# Designing an antibody Fv against UPF0235 protein ENN77_00030

The target was the bacterial UPF0235 protein ENN77_00030.

Target sequence: MLIEVEVRPGSSRRRVFVKDDGTYKVHLHSPPVEGRANAELLQALAKYFNCAKSQIVIKRGQKSRQKQILIED

Starting Fv, numbered sequentially along each chain: VH: EVQLVESGGGLVQPGGSLRLSCAASGFTIDDYYIHWVRQAPGKGLEWVAYINADKGTTYYADSVKGRFTISADTSKNTAYLQMNSLRAEDTAVYYCARGPKYVDLDSNVPLGFEYWGQGTLVTVSS VL: DIQMTQSPSSLSASVGDRVTITCRASQSIFQLLAWYQQKPGKAPKLLIYSARYLQSGVPSRFSGSRSGTDFTLTISSLQPEDFATYYCQQTLVPPYTFGQGTKVEIK

This is the structural model for those sequences.
């Protein structure tokens, strides 16, 4: 499944929103430091979808708050 | 105490209109999605529609798209289902239910309809 | 739309029996499935969310599991109060479709 994700770093709560257009918004604790926010994003999505982090791949937007993510099931 | 109370059900002829209300208490509907789910007599549950009460955005099942309109009045903490061009197959008990806008990953927030109203019966018959 | 197919449509069992109800999704929904119990004349009650997590106040004899697109609700030792109809619901994307239901009768 290919999803579009907007990342909000530096949040007090980790939250996953399914937006009205079928895209996702993910709030993370991590500051906007590429490696830390991306690592936490994978953990957050793995928890939300109840899958392994290895099933989740950032396809586009490694350095962007707007990401395209592949989640294999 | 979280409560949802539906009202406005009744008997209506085919082609008629009816408006259902879902009055919420114990929470602010702005923070949630309000869903409508119906159940024809002796049949299963059918998801009908939701509203994001804060933004006013909606989604409808194909079976009701173009005929039903869901709305919300946040000042009254109430959602509405306007049903137009009613058909016999719309006969059902109509429930409203509260669904989450998001999952909080640091707490176990249920990803389901935790709270439901008691339902209101709509009968479409000549 | 994602279709949810429940089986069986009804069953009869004795108190103390292990009861299994299945629900199949027409495509992958990951673990995003809820189970509901409905007693006659009442609104549905959430039992299980995200395929396996028990809602607060739900007895531990209820459990949920997943194998691919097949989901299972198990009642380990059926009690008289478990007489009800059970529904699955996919919670991945709207329309948030339900299965057709499984009626459990106690004999």

All structures and binding outcomes here were predicted by computer, and none was measured in an experiment.

## CDR-H3 and CDR-L1

The first mutant combined heavy Y102L/V103N/L105Y with light F30Y. Heavy Y102 had rested on target R15 and F17, while heavy V103 and L105 made backbone hydrogen bonds to target V16 and R14. The heavy L105 side chain lay among target R14, V16, A44, K47 and Y48, and light F30 covered target M1, F49, I71 and D73. The result was a large predicted loss. No reliable binding pose emerged, so no single change could be blamed.

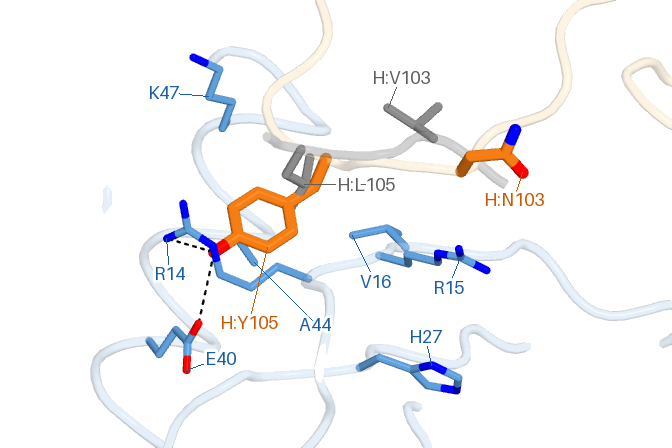
Heavy L105Y and V103N near target R14, V16, A44 and K47, with old side chains in gray, new ones in orange and target residues in blue. Each close-up shows one of several predicted models, with close polar atoms joined by dashes; only those that persist from model to model count as bonds in the text.

Heavy T57A/Y102R/L111A came with light S28F. Besides the ring of heavy Y102, this replaced heavy T57, hydrogen-bonded to target D20, heavy L111, which lay against target Y48, and light S28, hydrogen-bonded to target D73. The mutant was predicted to bind far more weakly. It could not be placed on the target with confidence, which left the cause open.

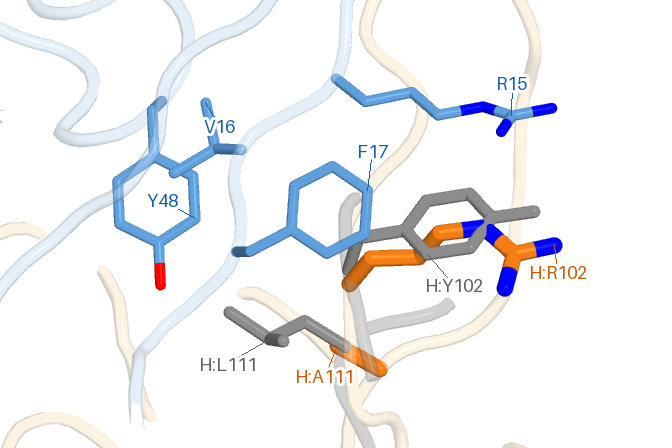
Heavy Y102R and L111A with target R15, V16, F17 and Y48.

Heavy D104M and light F30V replaced an aspartate salt-bridged to target R13 and the ring covering target M1, F49 and I71. A predicted loss followed. The methionine lay along target R13 and R15 with no charge to offer, and the valine reached target M1 and F49 but not I71 or D73. Either the missing salt bridge or the reduced hydrophobic cover could have been responsible.

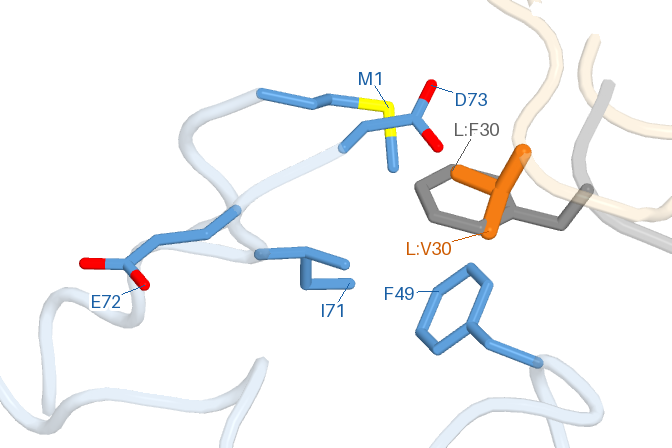
Light F30V beside target M1, F49, I71 and D73.

Heavy K101W/V103F/L105W was paired with light F30L. Heavy K101 had only grazed target V16, F17 and V18, whereas heavy V103 and L105 both leaned on target Y48. Predicted binding was much weaker. The backbone hydrogen bonds survived, and light L30 kept the phenylalanine's partners, but heavy W105 left target V16 and Y48 and reached Q43. The space between the target's strand and helix probably suited aliphatic side chains better than bulky rings.

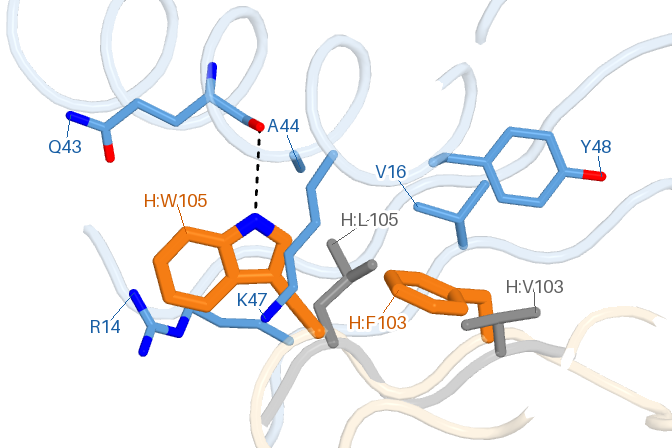
Heavy L105W and V103F among target R14, V16, Q43, A44, K47 and Y48.

Heavy N52R/T57R and light F30M/L32F altered two regions. Heavy N52 had been at the fringe of target D20, the partner of heavy T57, and light L32 sat on target Y48 and F49, next to the patch under light F30. Predicted binding was about unchanged, and the starting Fv remained the best design so far. Both new light residues kept the old contacts, suggesting that this surface accepted other sizeable hydrophobic groups. Target D20 lost its hydrogen bonds to heavy Y33 and position 57 but gained one from heavy Y50.

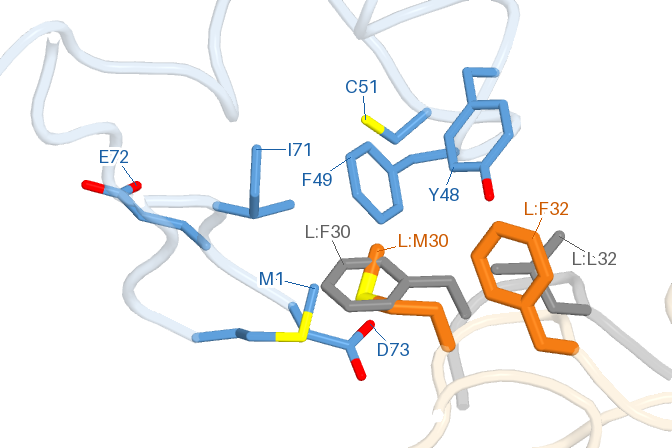
Light F30M and L32F against target M1, Y48, F49 and I71.

## The groove between target strand and helix

Heavy L105Y and light S28R replaced the leucine between target V16 and A44 and the serine bonded to target D73. They produced a large predicted loss. The tyrosine gained a hydrogen bond to target E40 but gave up target Y48, and the arginine touched D73 without forming a salt bridge. A poorly fitting ring may have outweighed the new bond, although the light change could have contributed.

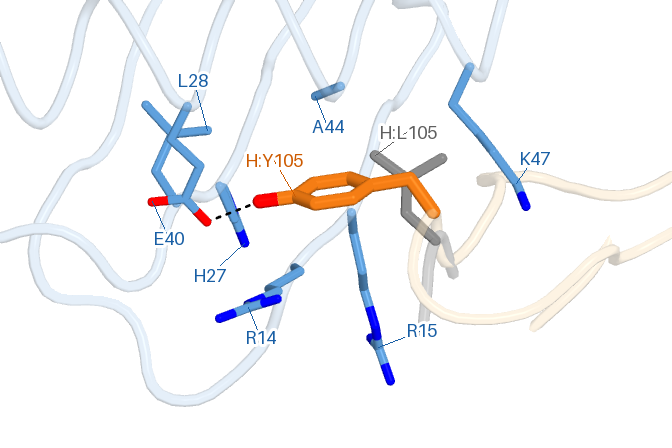
Heavy L105Y with target R14, R15, E40, A44 and K47.

In heavy V103I/L105I with light S28G/R52H, both residues paired with the target's strand became isoleucine. Light S28 had bonded to target D73, and light R52 had just brushed target N50. This mutant was predicted to bind more weakly. Strand pairing held, but heavy I105 no longer met target Y48, and the glycine lost the serine's bond to D73. That loss or the extra bulk at heavy 103 was a plausible cause, though neither was tested alone.

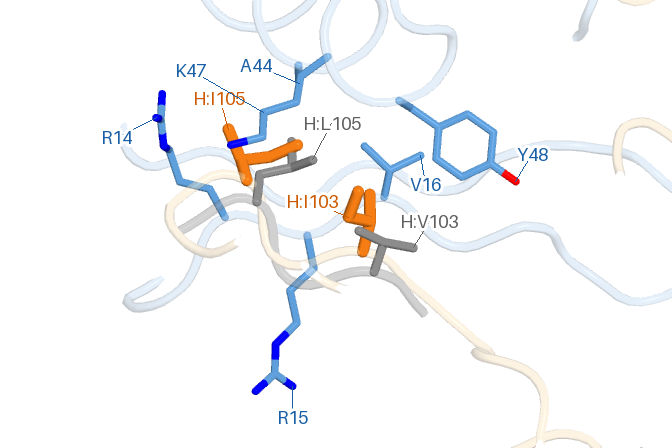
Heavy L105I and V103I beside target R14, V16, A44 and Y48.

Heavy K101W/V103R changed a lysine at the margin of the interface and the valine resting on target Y48. The predicted loss was large. The tryptophan made little contact, and the arginine kept the valine's partners, while heavy L105 lost its contact with Y48. A long, charged side chain may have crowded this hydrophobic spot. However, both mutants carrying heavy K101W fared badly, so the tryptophan was also suspect.

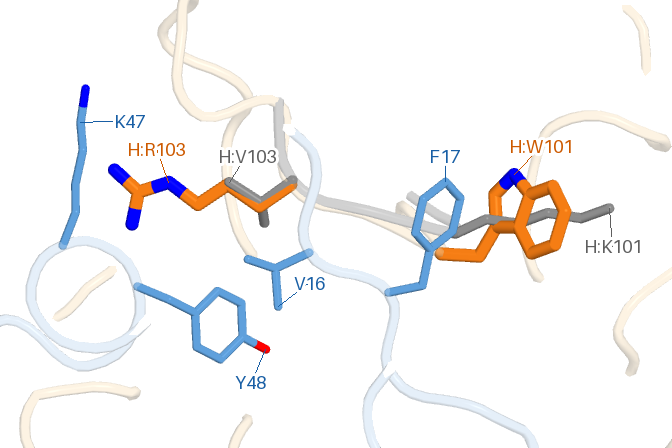
Heavy V103R and K101W near target V16, F17, K47 and Y48.

Next came heavy Y33S/L105F/L111P with light Q31T. Heavy Y33 had hydrogen-bonded to target D20 and the backbone of V18, both leucines had touched target Y48, and light Q31 had lain against target N50. The outcome was a predicted loss. Heavy S33 and P111 made no lasting contact, light T31 stayed on N50, and heavy F105 reached target R15 and L28 while leaving Y48. A ring at heavy 105 again looked unfavorable, though the proline might also have strained the loop.

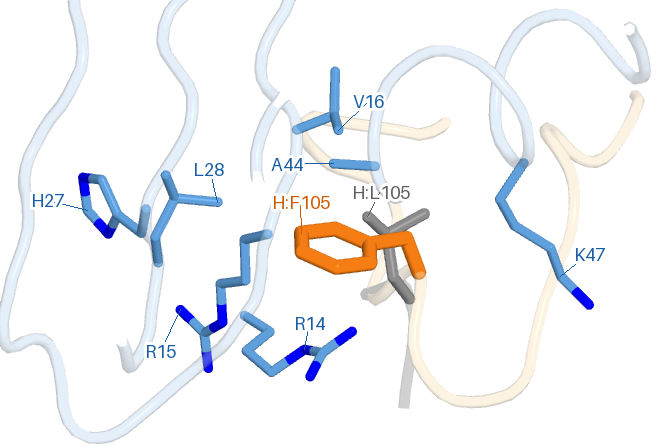
Heavy L105F among target R14, R15, V16, L28, A44 and K47.

Heavy L105I and light F30L put new aliphatic residues into the groove by target V16 and A44 and onto the patch around target F49. Predicted binding stayed about level. The isoleucine kept the backbone bonds and all of its packing except that with target Y48, and the leucine still spanned target M1, F49, I71 and D73. Both sites apparently tolerated these conservative changes.

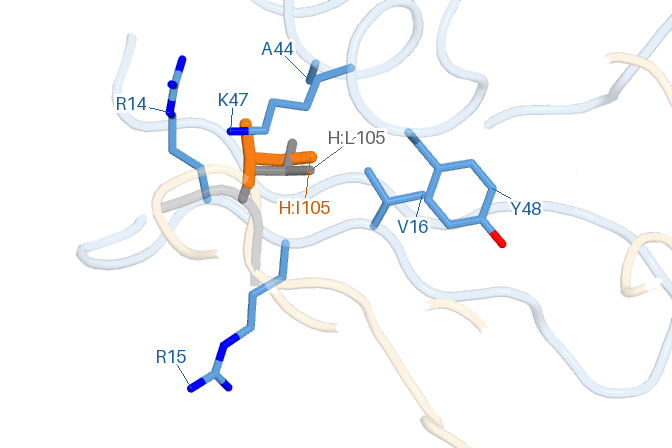
Heavy L105I with target R14, V16, A44, K47 and Y48.

## Around target Y48 and F17

Light Q31K/L32Y changed the glutamine on target N50 and the leucine on target Y48 and F49. The pair was predicted to bind more weakly. The lysine made only glancing contacts, and the tyrosine hydrogen-bonded to the backbone of Y48 but lost F49. Since phenylalanine had been tolerated at light 32, the added hydroxyl or the lysine's charge near target K47 was a likelier cause than the ring itself.

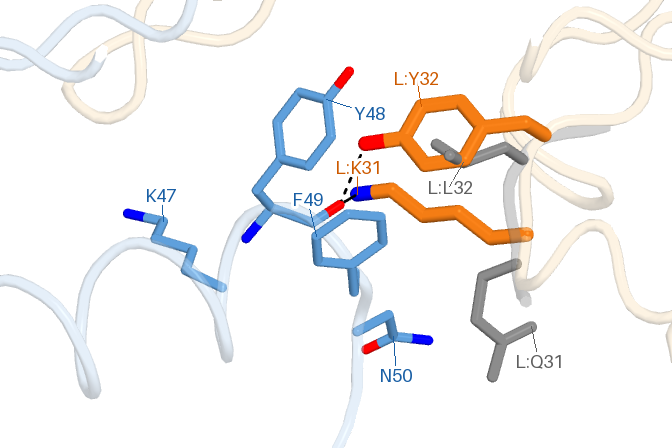
Light Q31K and L32Y facing target K47, Y48, F49 and N50.

Heavy K55L/L105I/L111Y was combined with light R52K. The two original leucines had shared target Y48, while heavy K55 and light R52 had scarcely reached target D20 and N50, respectively. There was no clear predicted gain or loss. Heavy I105 kept Y48 this time, heavy Y111 only skimmed target V18 and Y48, and heavy D106 gained a salt bridge to target K47. Close packing by heavy 111 seemed dispensable.

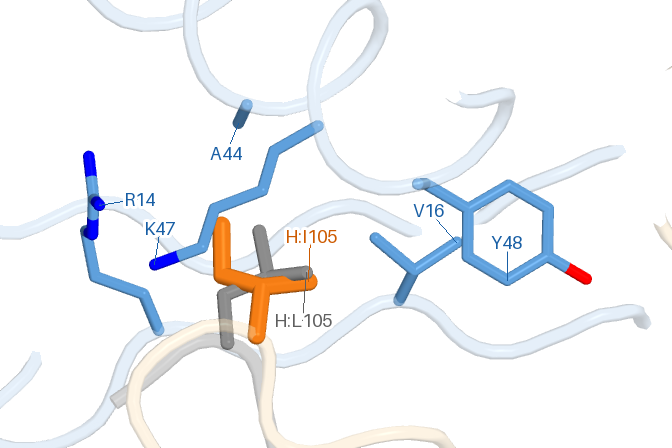
Heavy L105I amid target R14, V16, A44, K47 and Y48.

Heavy Y102R and light L92G removed the ring lying on target R15 and F17 and the leucine touching target M1. A large predicted loss resulted. The arginine kept both neighbors but brought its positive charge close to that of R15, and the glycine lost hold of M1. Charge repulsion and lost hydrophobic contact were both likely costs.

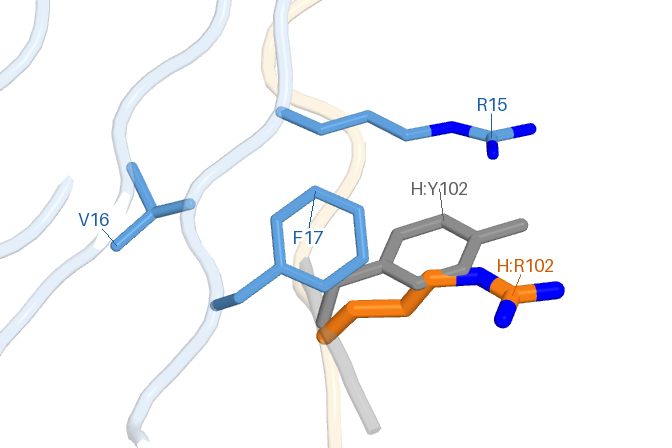
Heavy Y102R next to target R15, V16 and F17.

Heavy Y50S/L105H came with light F30V/L32Q. Heavy Y50 had been only marginally in touch with target D20, but heavy L105 had filled the groove and both light residues had covered target F49. The mutant was predicted to bind far more weakly. With no dependable pose there were no contacts to read, though placing polar groups at two hydrophobic sites was a plausible problem.

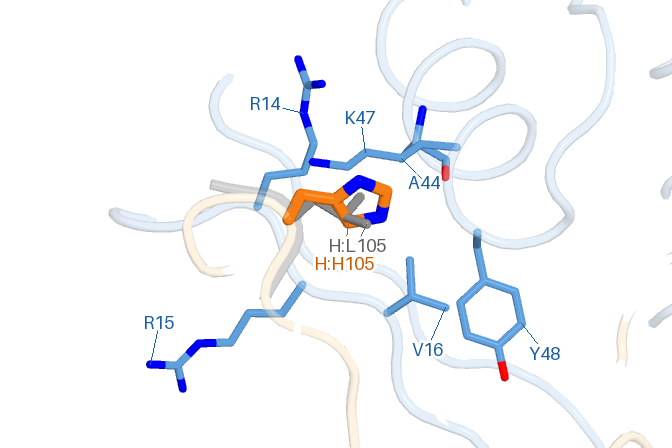
Heavy L105H with target R14, V16, A44, K47 and Y48.

## Target N50, D20 and their surroundings

Heavy L111Y and light Q31S replaced the leucine against target Y48 and the glutamine against target N50. This was a predicted gain, and the mutant became the best design so far, so both changes were carried forward. The serine still met N50, while the tyrosine lightly touched target V18 and Y48. These contacts did not explain the gain. Heavy L111Y had also appeared in a neutral mutant, which hinted at a role for the serine without isolating it.

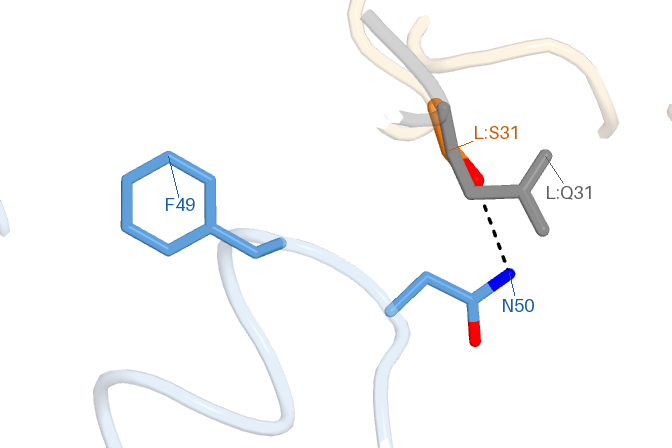
Light Q31S beside target F49 and N50.

On that background came heavy Y33K/T57S and light L32F/P94L. Heavy Y33 and T57 had both hydrogen-bonded to target D20, light L32 had sat on target Y48 and F49, and light P94 had no stable contact. The mutant was predicted to bind more tightly and became the best design so far, with all four changes kept. Heavy K33 gave up the tyrosine's hydrogen bonds, but heavy S57 held D20, heavy Y50 now bonded to it and pressed against it, and light L94 just reached it. Light F32 covered Y48 and F49, while target N50 lost its packing with light S31 and a hydrogen bond to light R52. The rearrangement at D20 or the larger aromatic surface may have helped, although light L32F and the heavy Y50 bond had occurred together before without a gain.

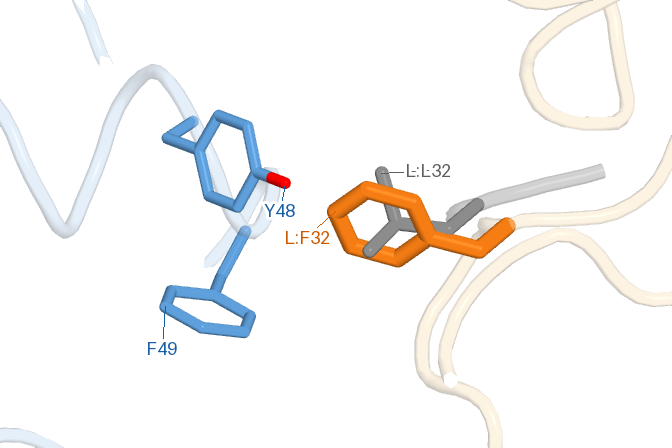
Light L32F against target Y48 and F49.

Heavy K101L and light V93L changed a lysine that grazed target F17 and a valine with no persistent target contact. Predicted binding was much the same, and neither change was kept. The leucines were no more engaged than their predecessors, probably because both positions lay outside the core of the interface.

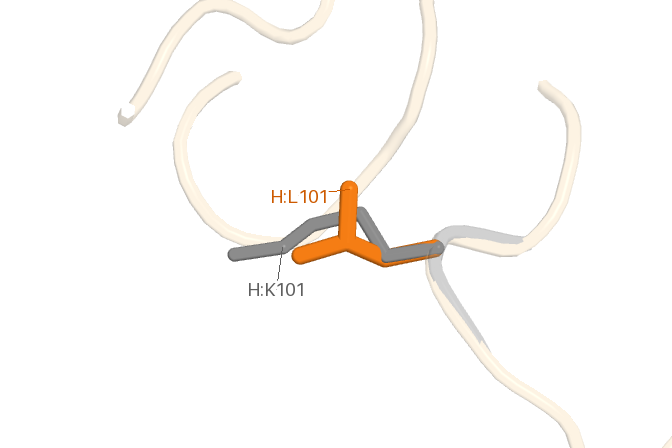
Heavy K101L, with no target residue near enough to be drawn.

Heavy Y102F/D104G was joined by light F30R/F32W. In the best design so far, heavy Y102 lay on target R15 and F17, and heavy D104 only brushed target R13, R14 and R15. Light F30 covered target M1, F49, I71, E72 and D73, and light F32 covered target Y48 and F49. The outcome was a large predicted loss. No trustworthy pose was found. A charge on the hydrophobic patch, an oversized ring or a more flexible CDR-H3 could each have played a part.

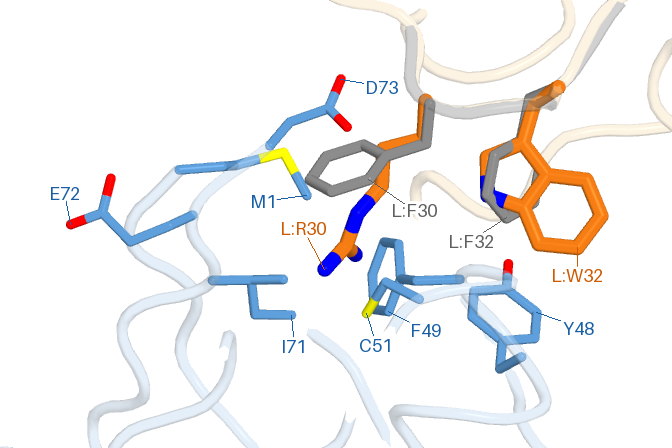
Light F30R and F32W, laid onto the earlier design's pose, near target M1, Y48, F49, I71 and D73.

## The whole interface

The best design overall carried heavy Y33K/T57S/L111Y and light Q31S/L32F/P94L. It was predicted to bind far more tightly than the starting Fv, and its interface was modelled with confidence.

Final design: VH: EVQLVESGGGLVQPGGSLRLSCAASGFTIDDYKIHWVRQAPGKGLEWVAYINADKGSTYYADSVKGRFTISADTSKNTAYLQMNSLRAEDTAVYYCARGPKYVDLDSNVPYGFEYWGQGTLVTVSS VL: DIQMTQSPSSLSASVGDRVTITCRASQSIFSFLAWYQQKPGKAPKLLIYSARYLQSGVPSRFSGSRSGTDFTLTISSLQPEDFATYYCQQTLVLPYTFGQGTKVEIK

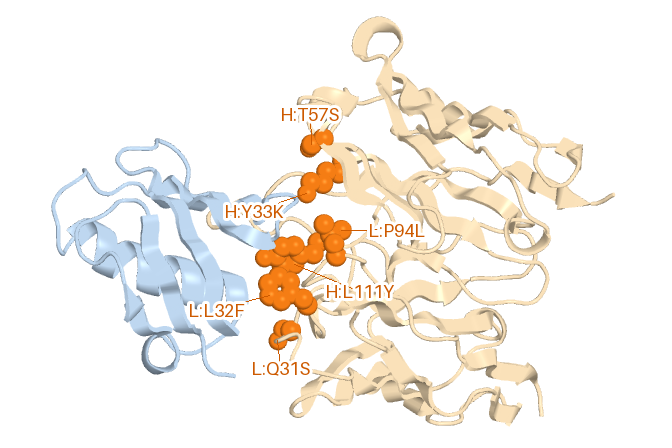
The whole final complex, with the target in pale blue, the binder in pale orange and side chains that differ from the start as orange spheres.

The predictions favored a CDR-H3 that paired its backbone with target R14 and V16 and offered compact aliphatic side chains: valine at heavy 103 and leucine at heavy 105, where isoleucine was also tolerated. Beside these, they favored tyrosine at heavy 102 on target R15 and F17, and the best design retained heavy D106 opposite target R14.

On the light chain, they favored sizeable hydrophobic residues at positions 30, 32 and 92, covering target M1, Y48, F49 and I71. Polar groups served the rim, with light S28 and R66 meeting target D73, light S31 hydrogen-bonding to target N50, and the hydroxyls of heavy Y50 and S57 holding target D20.

The changes to avoid were inferred from combinations, since none was tested alone. Predicted losses accompanied rings at heavy 105, larger or polar residues at heavy 103, tryptophan at heavy 101, arginine at heavy 102, and small or polar replacements at light 30, 32 and 92.